The target is a YlxR domain-containing protein from the Terrabacteria group.

Target sequence: MKPNYRRCISCRKVGLKQDFWRIVRVFPSGKVQLDEGMGRSAYICPQVTCLQAANKKNRLGRSLQASVPEALYQTLWQRLAPSHHQNQIPG

Starting minibinder sequence: QKLSPSKQKIFDIIMKPFSKMFDDIYDNKMAEPQDNVDNKIEEIEEKGEMSDEDKKELNQLNQKYDQAFMQMFQIYFKIKRKIFLKLQ

The two are predicted to dock like this:
Amino acid sequence: MKPNYRRCISCRKVGLKQDFWRIVRVFPSGKVQLDEGMGRSAYICPQVTCLQAANKKNRLGRSLQASVPEALYQTLWQRLAPSHHQNQIPG
Amino acid sequence: QKLSPSKQKIFDIIMKPFSKMFDDIYDNKMAEPQDNVDNKIEEIEEKGEMSDEDKKELNQLNQKYDQAFMQMFQIYFKIKRKIFLKLQ
């Protein structure tokens, strides 16, 4: 695979690593976390279908050889949800 | 031996960008070994069963990943220890 290219664990699309979420099992603690850390890594498109497939089939857990905390999935679901904005009501 | 509080702060300041740089190099180096593992997992998933030969191949792919990782981690720890000793 070319440098800086990764493959989505769910849909298998190849793209630049900045276009994906990174999930890492940090060495040596084994903690599974988002974005930063040194350790085994998996990548997911920031899309509902890819997150659903990863969660349902436990693709992250199998790829990382680790349990993935439910709080991590909840954080990713929050990233996909529309954020609350200041209400912009005319008048 | 512990570092003094001021030297510990200096150590942490040095280690943050070093660890970030090493993480980027590590992640690029390990992408292909990890992709080989993930492709084999996908292959097994598509056929719906895992043979004894599949188990052996997956174990071998994971061992190759672990070997490459440990080599890179040894480099990281050597440099980290050298920085710690210089501040001591």

Every structure and outcome here is a computed prediction, with no experiment to confirm it.

Problem: What is the verdict on the binder edits D35W and E45Y, with the starting design as the baseline?

Solution: Strongly detrimental, by prediction. Both acids sit in helix 1, where D35 forms a salt bridge with target R7, and E45 with target R59 and R62. The aromatic replacements still touch the target, and Y45 hydrogen bonds to its R59, but neither offers an opposite charge. Losing those pairings probably explains the drop.

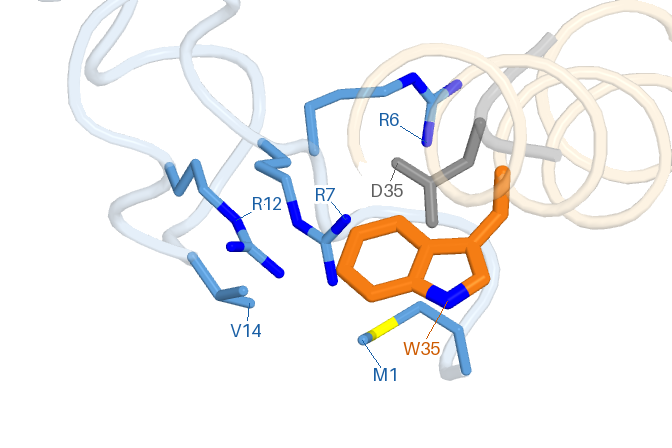
D35W near target M1, R7 and V14, with the old side chain gray, the new one orange and target residues blue. The close-ups each come from a single predicted structure, whose polar contacts are dashed; the description keeps to bonds found in a majority of the models.

Problem: Do N28E and N62T compromise binding relative to the baseline?

Solution: Yes, predicted binding suffers greatly. In helix 1, E28 exchanges some hydrogen bonding for a salt bridge with target R6. In helix 2, T62 loses the hydrogen bond to target R40, and binder Y65 also leaves that arginine. Threonine may lack the reach, though either edit could be responsible.

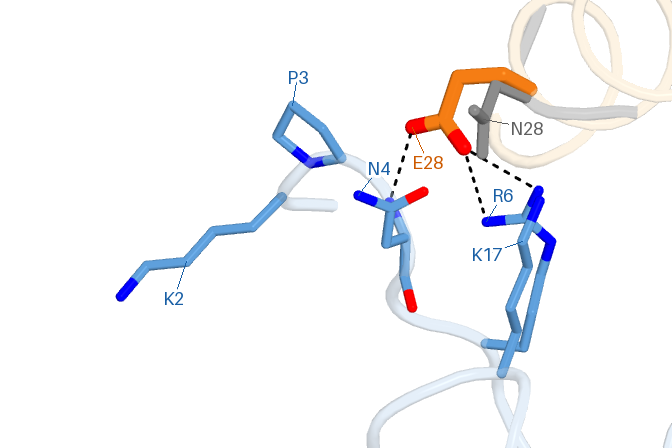
N28E beside target P3, N4, R6 and K17.

Problem: D27V with F73L: keep or toss?

Solution: Either, since predicted binding is about the same, and the baseline stays. In helix 1, V27 retains a backbone hydrogen bond to target R6 but gives up salt bridges to target R6, K17 and R22. In helix 2, L73 holds target F27 and lets go of M38. New contacts elsewhere, including a salt bridge from binder D66 to target R40, may compensate, but the tolerance is not clearly explained.

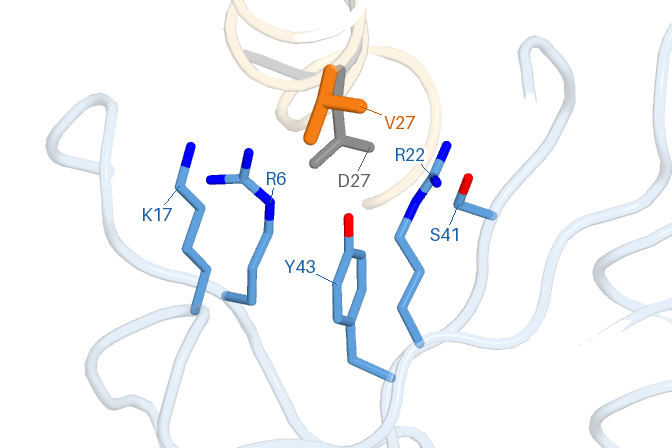
D27V among target R6, K17, R22 and Y43.

Problem: Would the variant with N28L and E45Q bind less well than the baseline?

Solution: Yes, less well in the model. L28 rests against target P3 but cannot make asparagine's hydrogen bonds to target N4 and R6. Q45 only grazes target R59 and R62, which glutamate engages through salt bridges. Both losses of polar contact plausibly contribute.

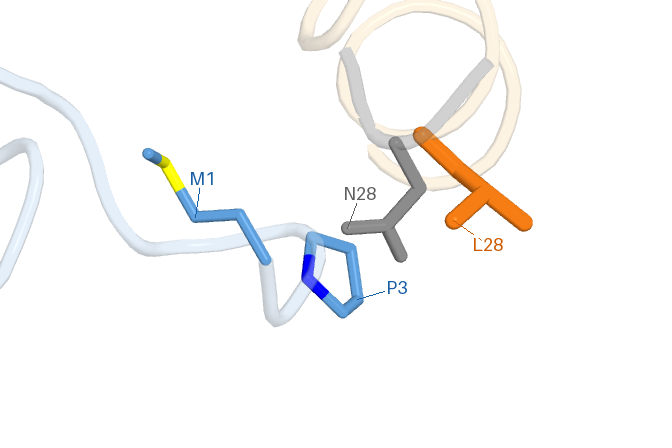
N28L near target M1 and P3, with the old binder laid onto the new pose.

Problem: Would E42A and N62E make the binder hold the target any differently?

Solution: Yes, it is expected to bind more strongly, and this becomes the baseline. E62 turns a hydrogen bond with target R40 into a salt bridge and adds a hydrogen bond to target Q65. In helix 1, A42 gives up a salt bridge with target R59 while staying against R12. The contacts suggest a benefit from the new acid, but the edits are not tested separately.

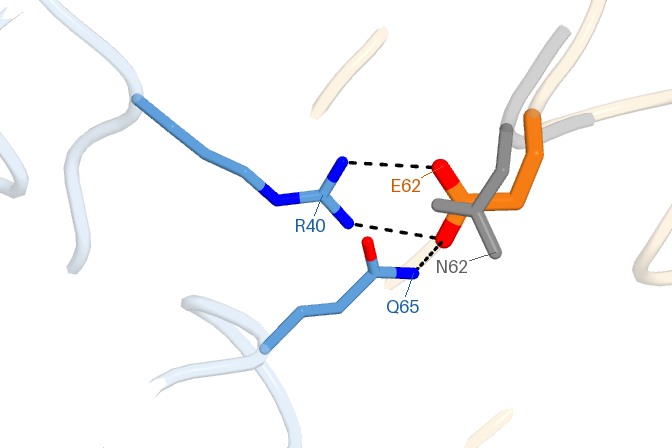
N62E with target R40 and Q65.

Problem: What is the verdict on Q34D with D38Y?

Solution: Highly detrimental to predicted binding. In the baseline, these helix 1 residues both hydrogen bond to target S63, while Q34 also bonds to target R40 and D38 lies against target I9. The variant cannot be placed reliably, so its contacts are unknown. Shortening one side chain and enlarging the other may spoil a closely fitted polar site.

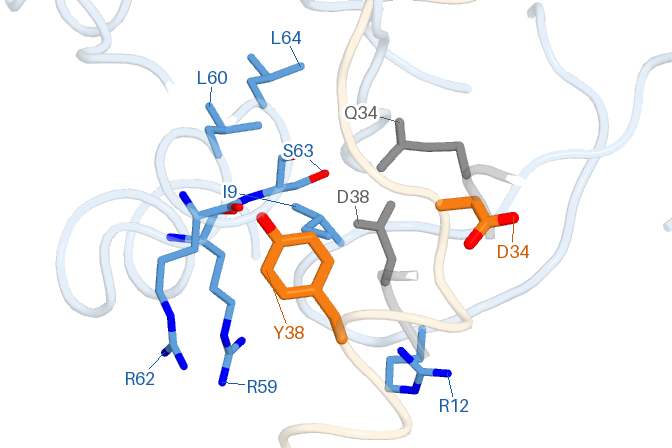
Q34D and D38Y near target I9, R62 and S63, with the variant laid onto the earlier design's pose.

Problem: Do I41L and F73M compromise binding?

Solution: No, they improve it in the prediction, and both join the baseline. L41 in helix 1 lies against target R62, as isoleucine does, and nearby binder E45 gains contact with target K57. M73 touches both F27 and M38 of the target, whereas F73 in the outgoing baseline touches only F27. Flexible methionine may fit this nonpolar patch better, although the gain belongs to the pair.

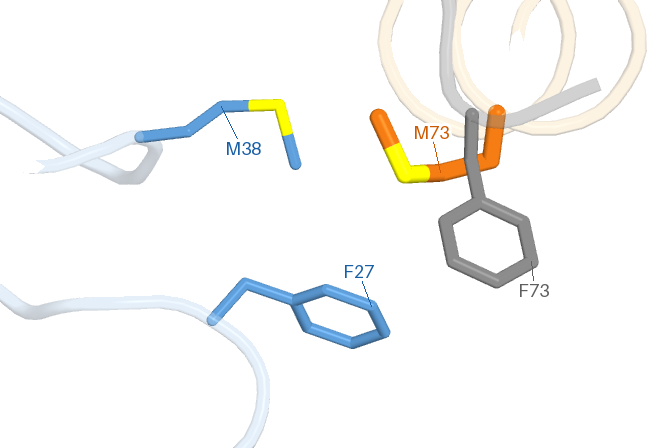
F73M beside target F27 and M38.

Problem: L41A with E45K: keep or toss?

Solution: Toss, as modelled binding worsens sharply. A41 no longer maintains contact with target R62. K45 loses the salt bridge to target R59 and puts a positive charge near R62. Farther along the helix, binder Q34 loses hydrogen bonds to target R40 and S63. Reduced packing together with repulsion is a likely cause.

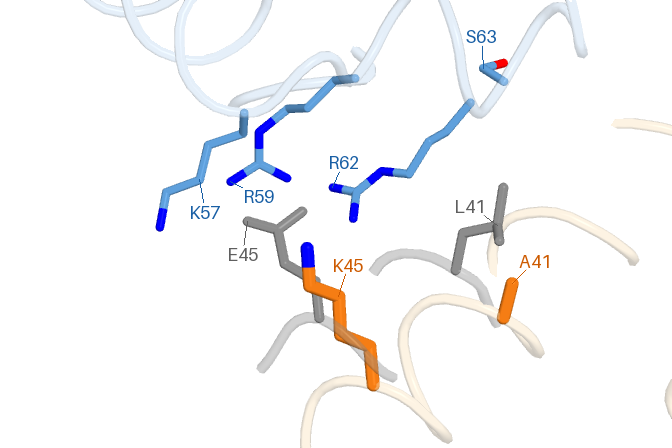
L41A and E45K facing target K57, R59 and R62.

Problem: Would the variant with N28D and V37I bind less well than the baseline?

Solution: No, it is predicted to bind about as well, and neither edit is carried forward. D28 trades hydrogen bonds with target N4 and R6 for salt bridges with R6 and K17, perhaps an even exchange. Binder position 37 only brushes target R40 with either side chain. Negative charge at position 28 therefore seems insufficient to explain the earlier result with N28E and N62T.

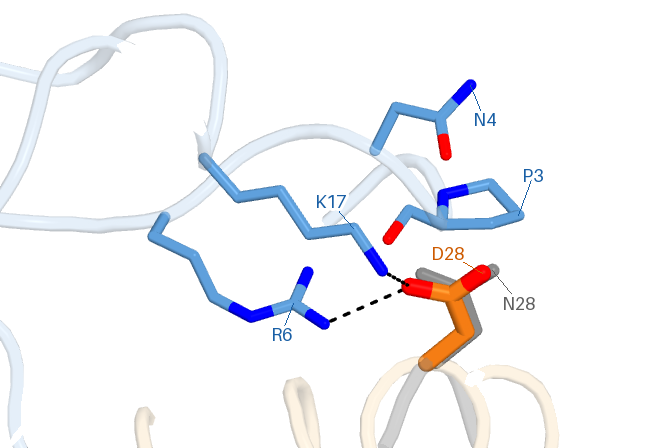
N28D among target P3, N4, R6 and K17.

Problem: Would Q34H and E45W change how the binder holds the target?

Solution: Yes, computed binding is far weaker. The edits replace the glutamine that bonds to target R40 and S63 and the acid that pairs with target R59. No dependable arrangement of the complex emerges, so it is only an inference that the rings cannot reproduce those polar interactions.

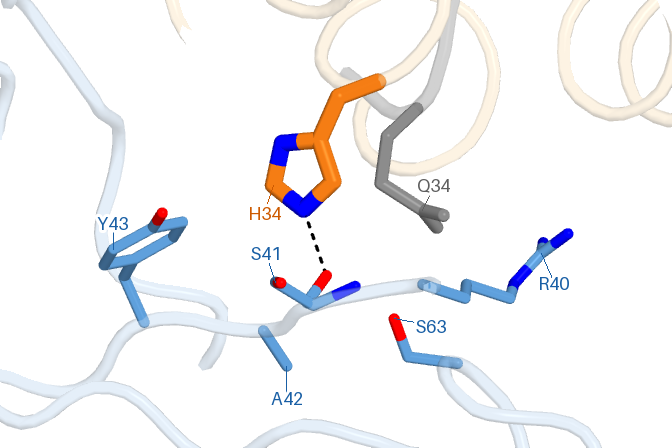
Q34H near target R40, S41 and S63.

Problem: What is the verdict on D35I with E62A?

Solution: Severely detrimental in the model. The baseline's D35 pairs with target R7, and its E62 with target R40, so the edits strip one salt-bridging acid from each helix. The variant's position on the target is uncertain, but nonpolar side chains are presumably poor substitutes opposite these arginines.

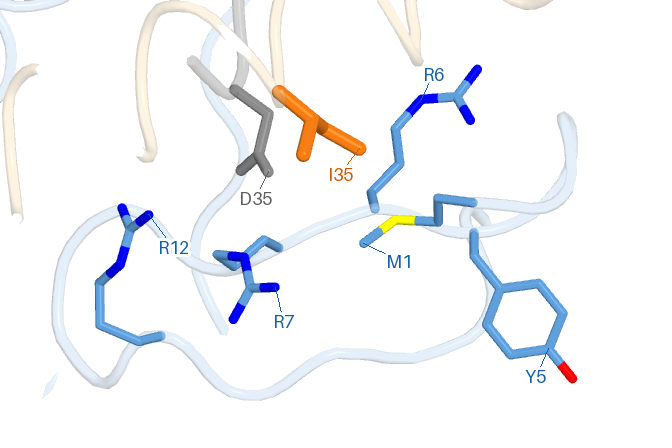
D35I near target M1, R7 and R12.

Problem: Do Q34S and A42L compromise binding relative to the baseline?

Solution: Yes, predicted binding declines. S34 loses glutamine's hydrogen bonds to target R40 and S63 and scarcely reaches target S41. L42 keeps contact with target R12 and adds R59, yet the pair still falls behind. Serine is polar but probably too short to span the site.

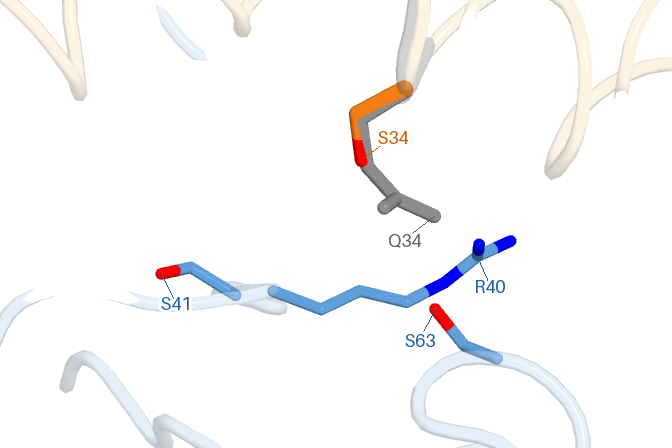
Q34S with target R40, S41 and S63.

Problem: A31I with E45Q: keep or toss?

Solution: Toss, because binding is expected to worsen. Q45 hydrogen bonds to target R59 and the backbone of K57, but the salt bridge is gone. In helix 1, I31 adds target M1 and P3 to alanine's contact with R6, while binder D27 loses its backbone bond to target R6 and its salt bridge with R22. The missing charge, a shift caused by the added bulk, or both may be responsible.

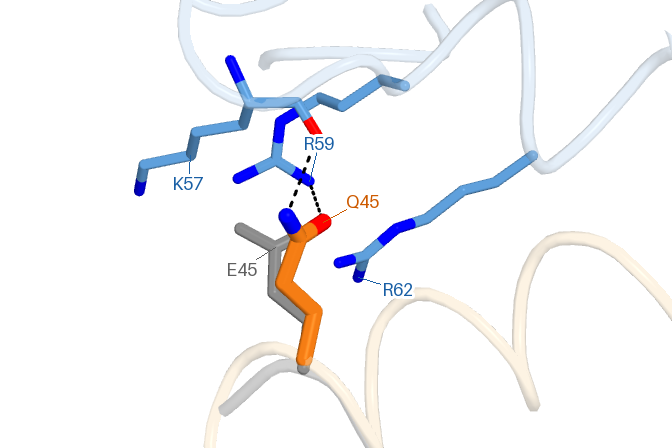
E45Q facing target K57, R59 and R62.

Problem: Would the variant with E32L and D35F bind less well than the baseline?

Solution: Yes, far less well by prediction. Binder E32 hardly meets target M1, and L32 has no lasting contact. F35 still lies against target M1 and R7 but cannot form the salt bridge, and binder Q34 loses its hydrogen bond to target R40. As with tryptophan at position 35, packing seems unable to stand in for charge.

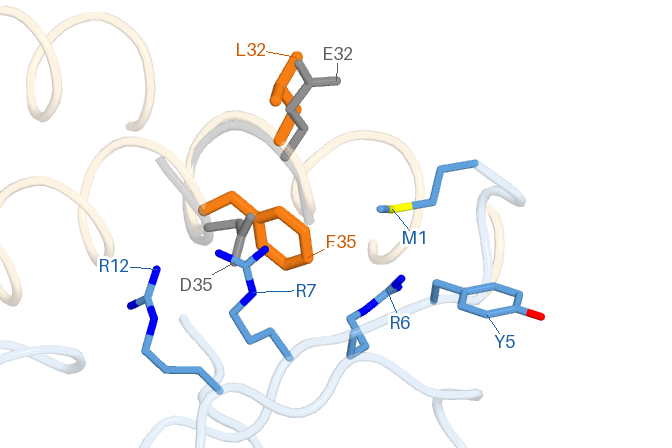
E32L and D35F near target M1, R6 and R7.

Problem: Would D23E and Y26L leave binding any different from the baseline's?

Solution: Yes, it is predicted to be stronger, and both helix 1 edits are carried forward. Where D23 simply touches target M38, the longer E23 forms a salt bridge with target R22, lies against E36 and G37, and hydrogen bonds to the G37 backbone. L26 stays on target M38 but releases G39, which binder F69 picks up. Glutamate's extra reach is a plausible benefit, though its share cannot be separated from leucine's.

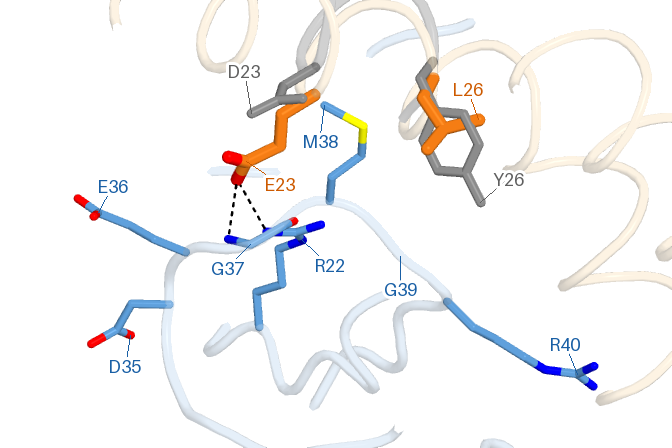
D23E and Y26L beside target R22, E36, G37, M38 and G39.

Problem: What is the verdict on D27I with L41T?

Solution: Detrimental, as computed. I27 keeps the backbone hydrogen bond to target R6 and touches K17 and R22, but loses the salt bridges to those residues and the hydrogen bonds to target S41 and Y43. T41 loses steady contact with target R62. Since D27V is tolerated in an earlier pairing, the loss at position 41 may matter more, although the baseline differs here.

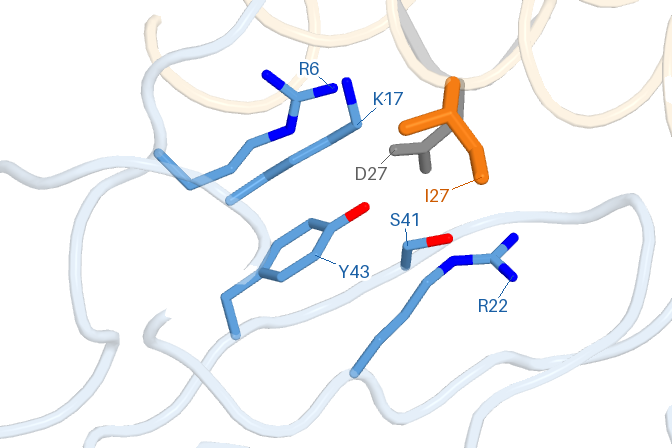
D27I among target R6, K17, R22, S41 and Y43.

The best design overall comes from the trial of D23E and Y26L and also carries I41L, E42A, N62E and F73M. It is predicted to bind far better than the start, with a confidently modelled interface.

Final sequence: QKLSPSKQKIFDIIMKPFSKMFEDILDNKMAEPQDNVDNKLAEIEEKGEMSDEDKKELNQLEQKYDQAFMQMMQIYFKIKRKIFLKLQ

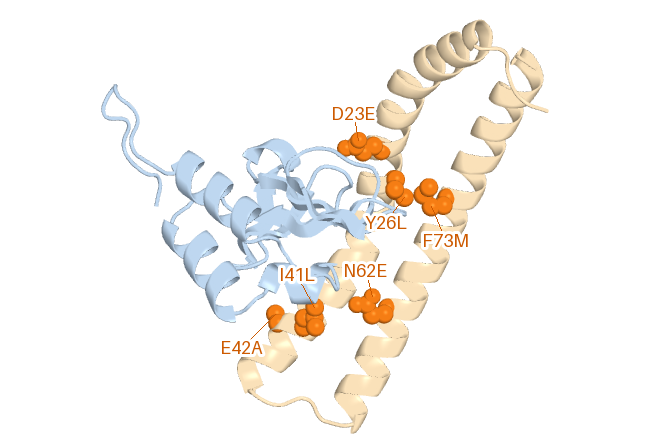
The final complex, with the target pale blue, the binder pale orange and the side chains that differ from the start as orange spheres.

What, then, does this target want from a binder? The predictions favor acids that reach its arginines: binder E23 at target R22, D35 at R7, E45 at R59 and E62 at R40. Binder D27 pairs with target R6, K17 and R22, though its charge appears dispensable in one setting. The predictions also favor glutamine at binder position 34, spanning target R40 and S63, with binder D38 alongside, and either asparagine or aspartate at position 28.

For packing, they favor leucine at binder position 41 against target R62, while alanine suffices at 31 and 42. The target's F27 and M38 suit nonpolar cover, supplied by binder L26 and M73 together with neighbours such as F22, F69 and Y76.

Because the edits come in pairs, each preference is an inference. The most consistent warnings are against removing the acid at binder position 35 or 45, replacing Q34, or shrinking position 41, since every variant that does so is predicted to bind less well.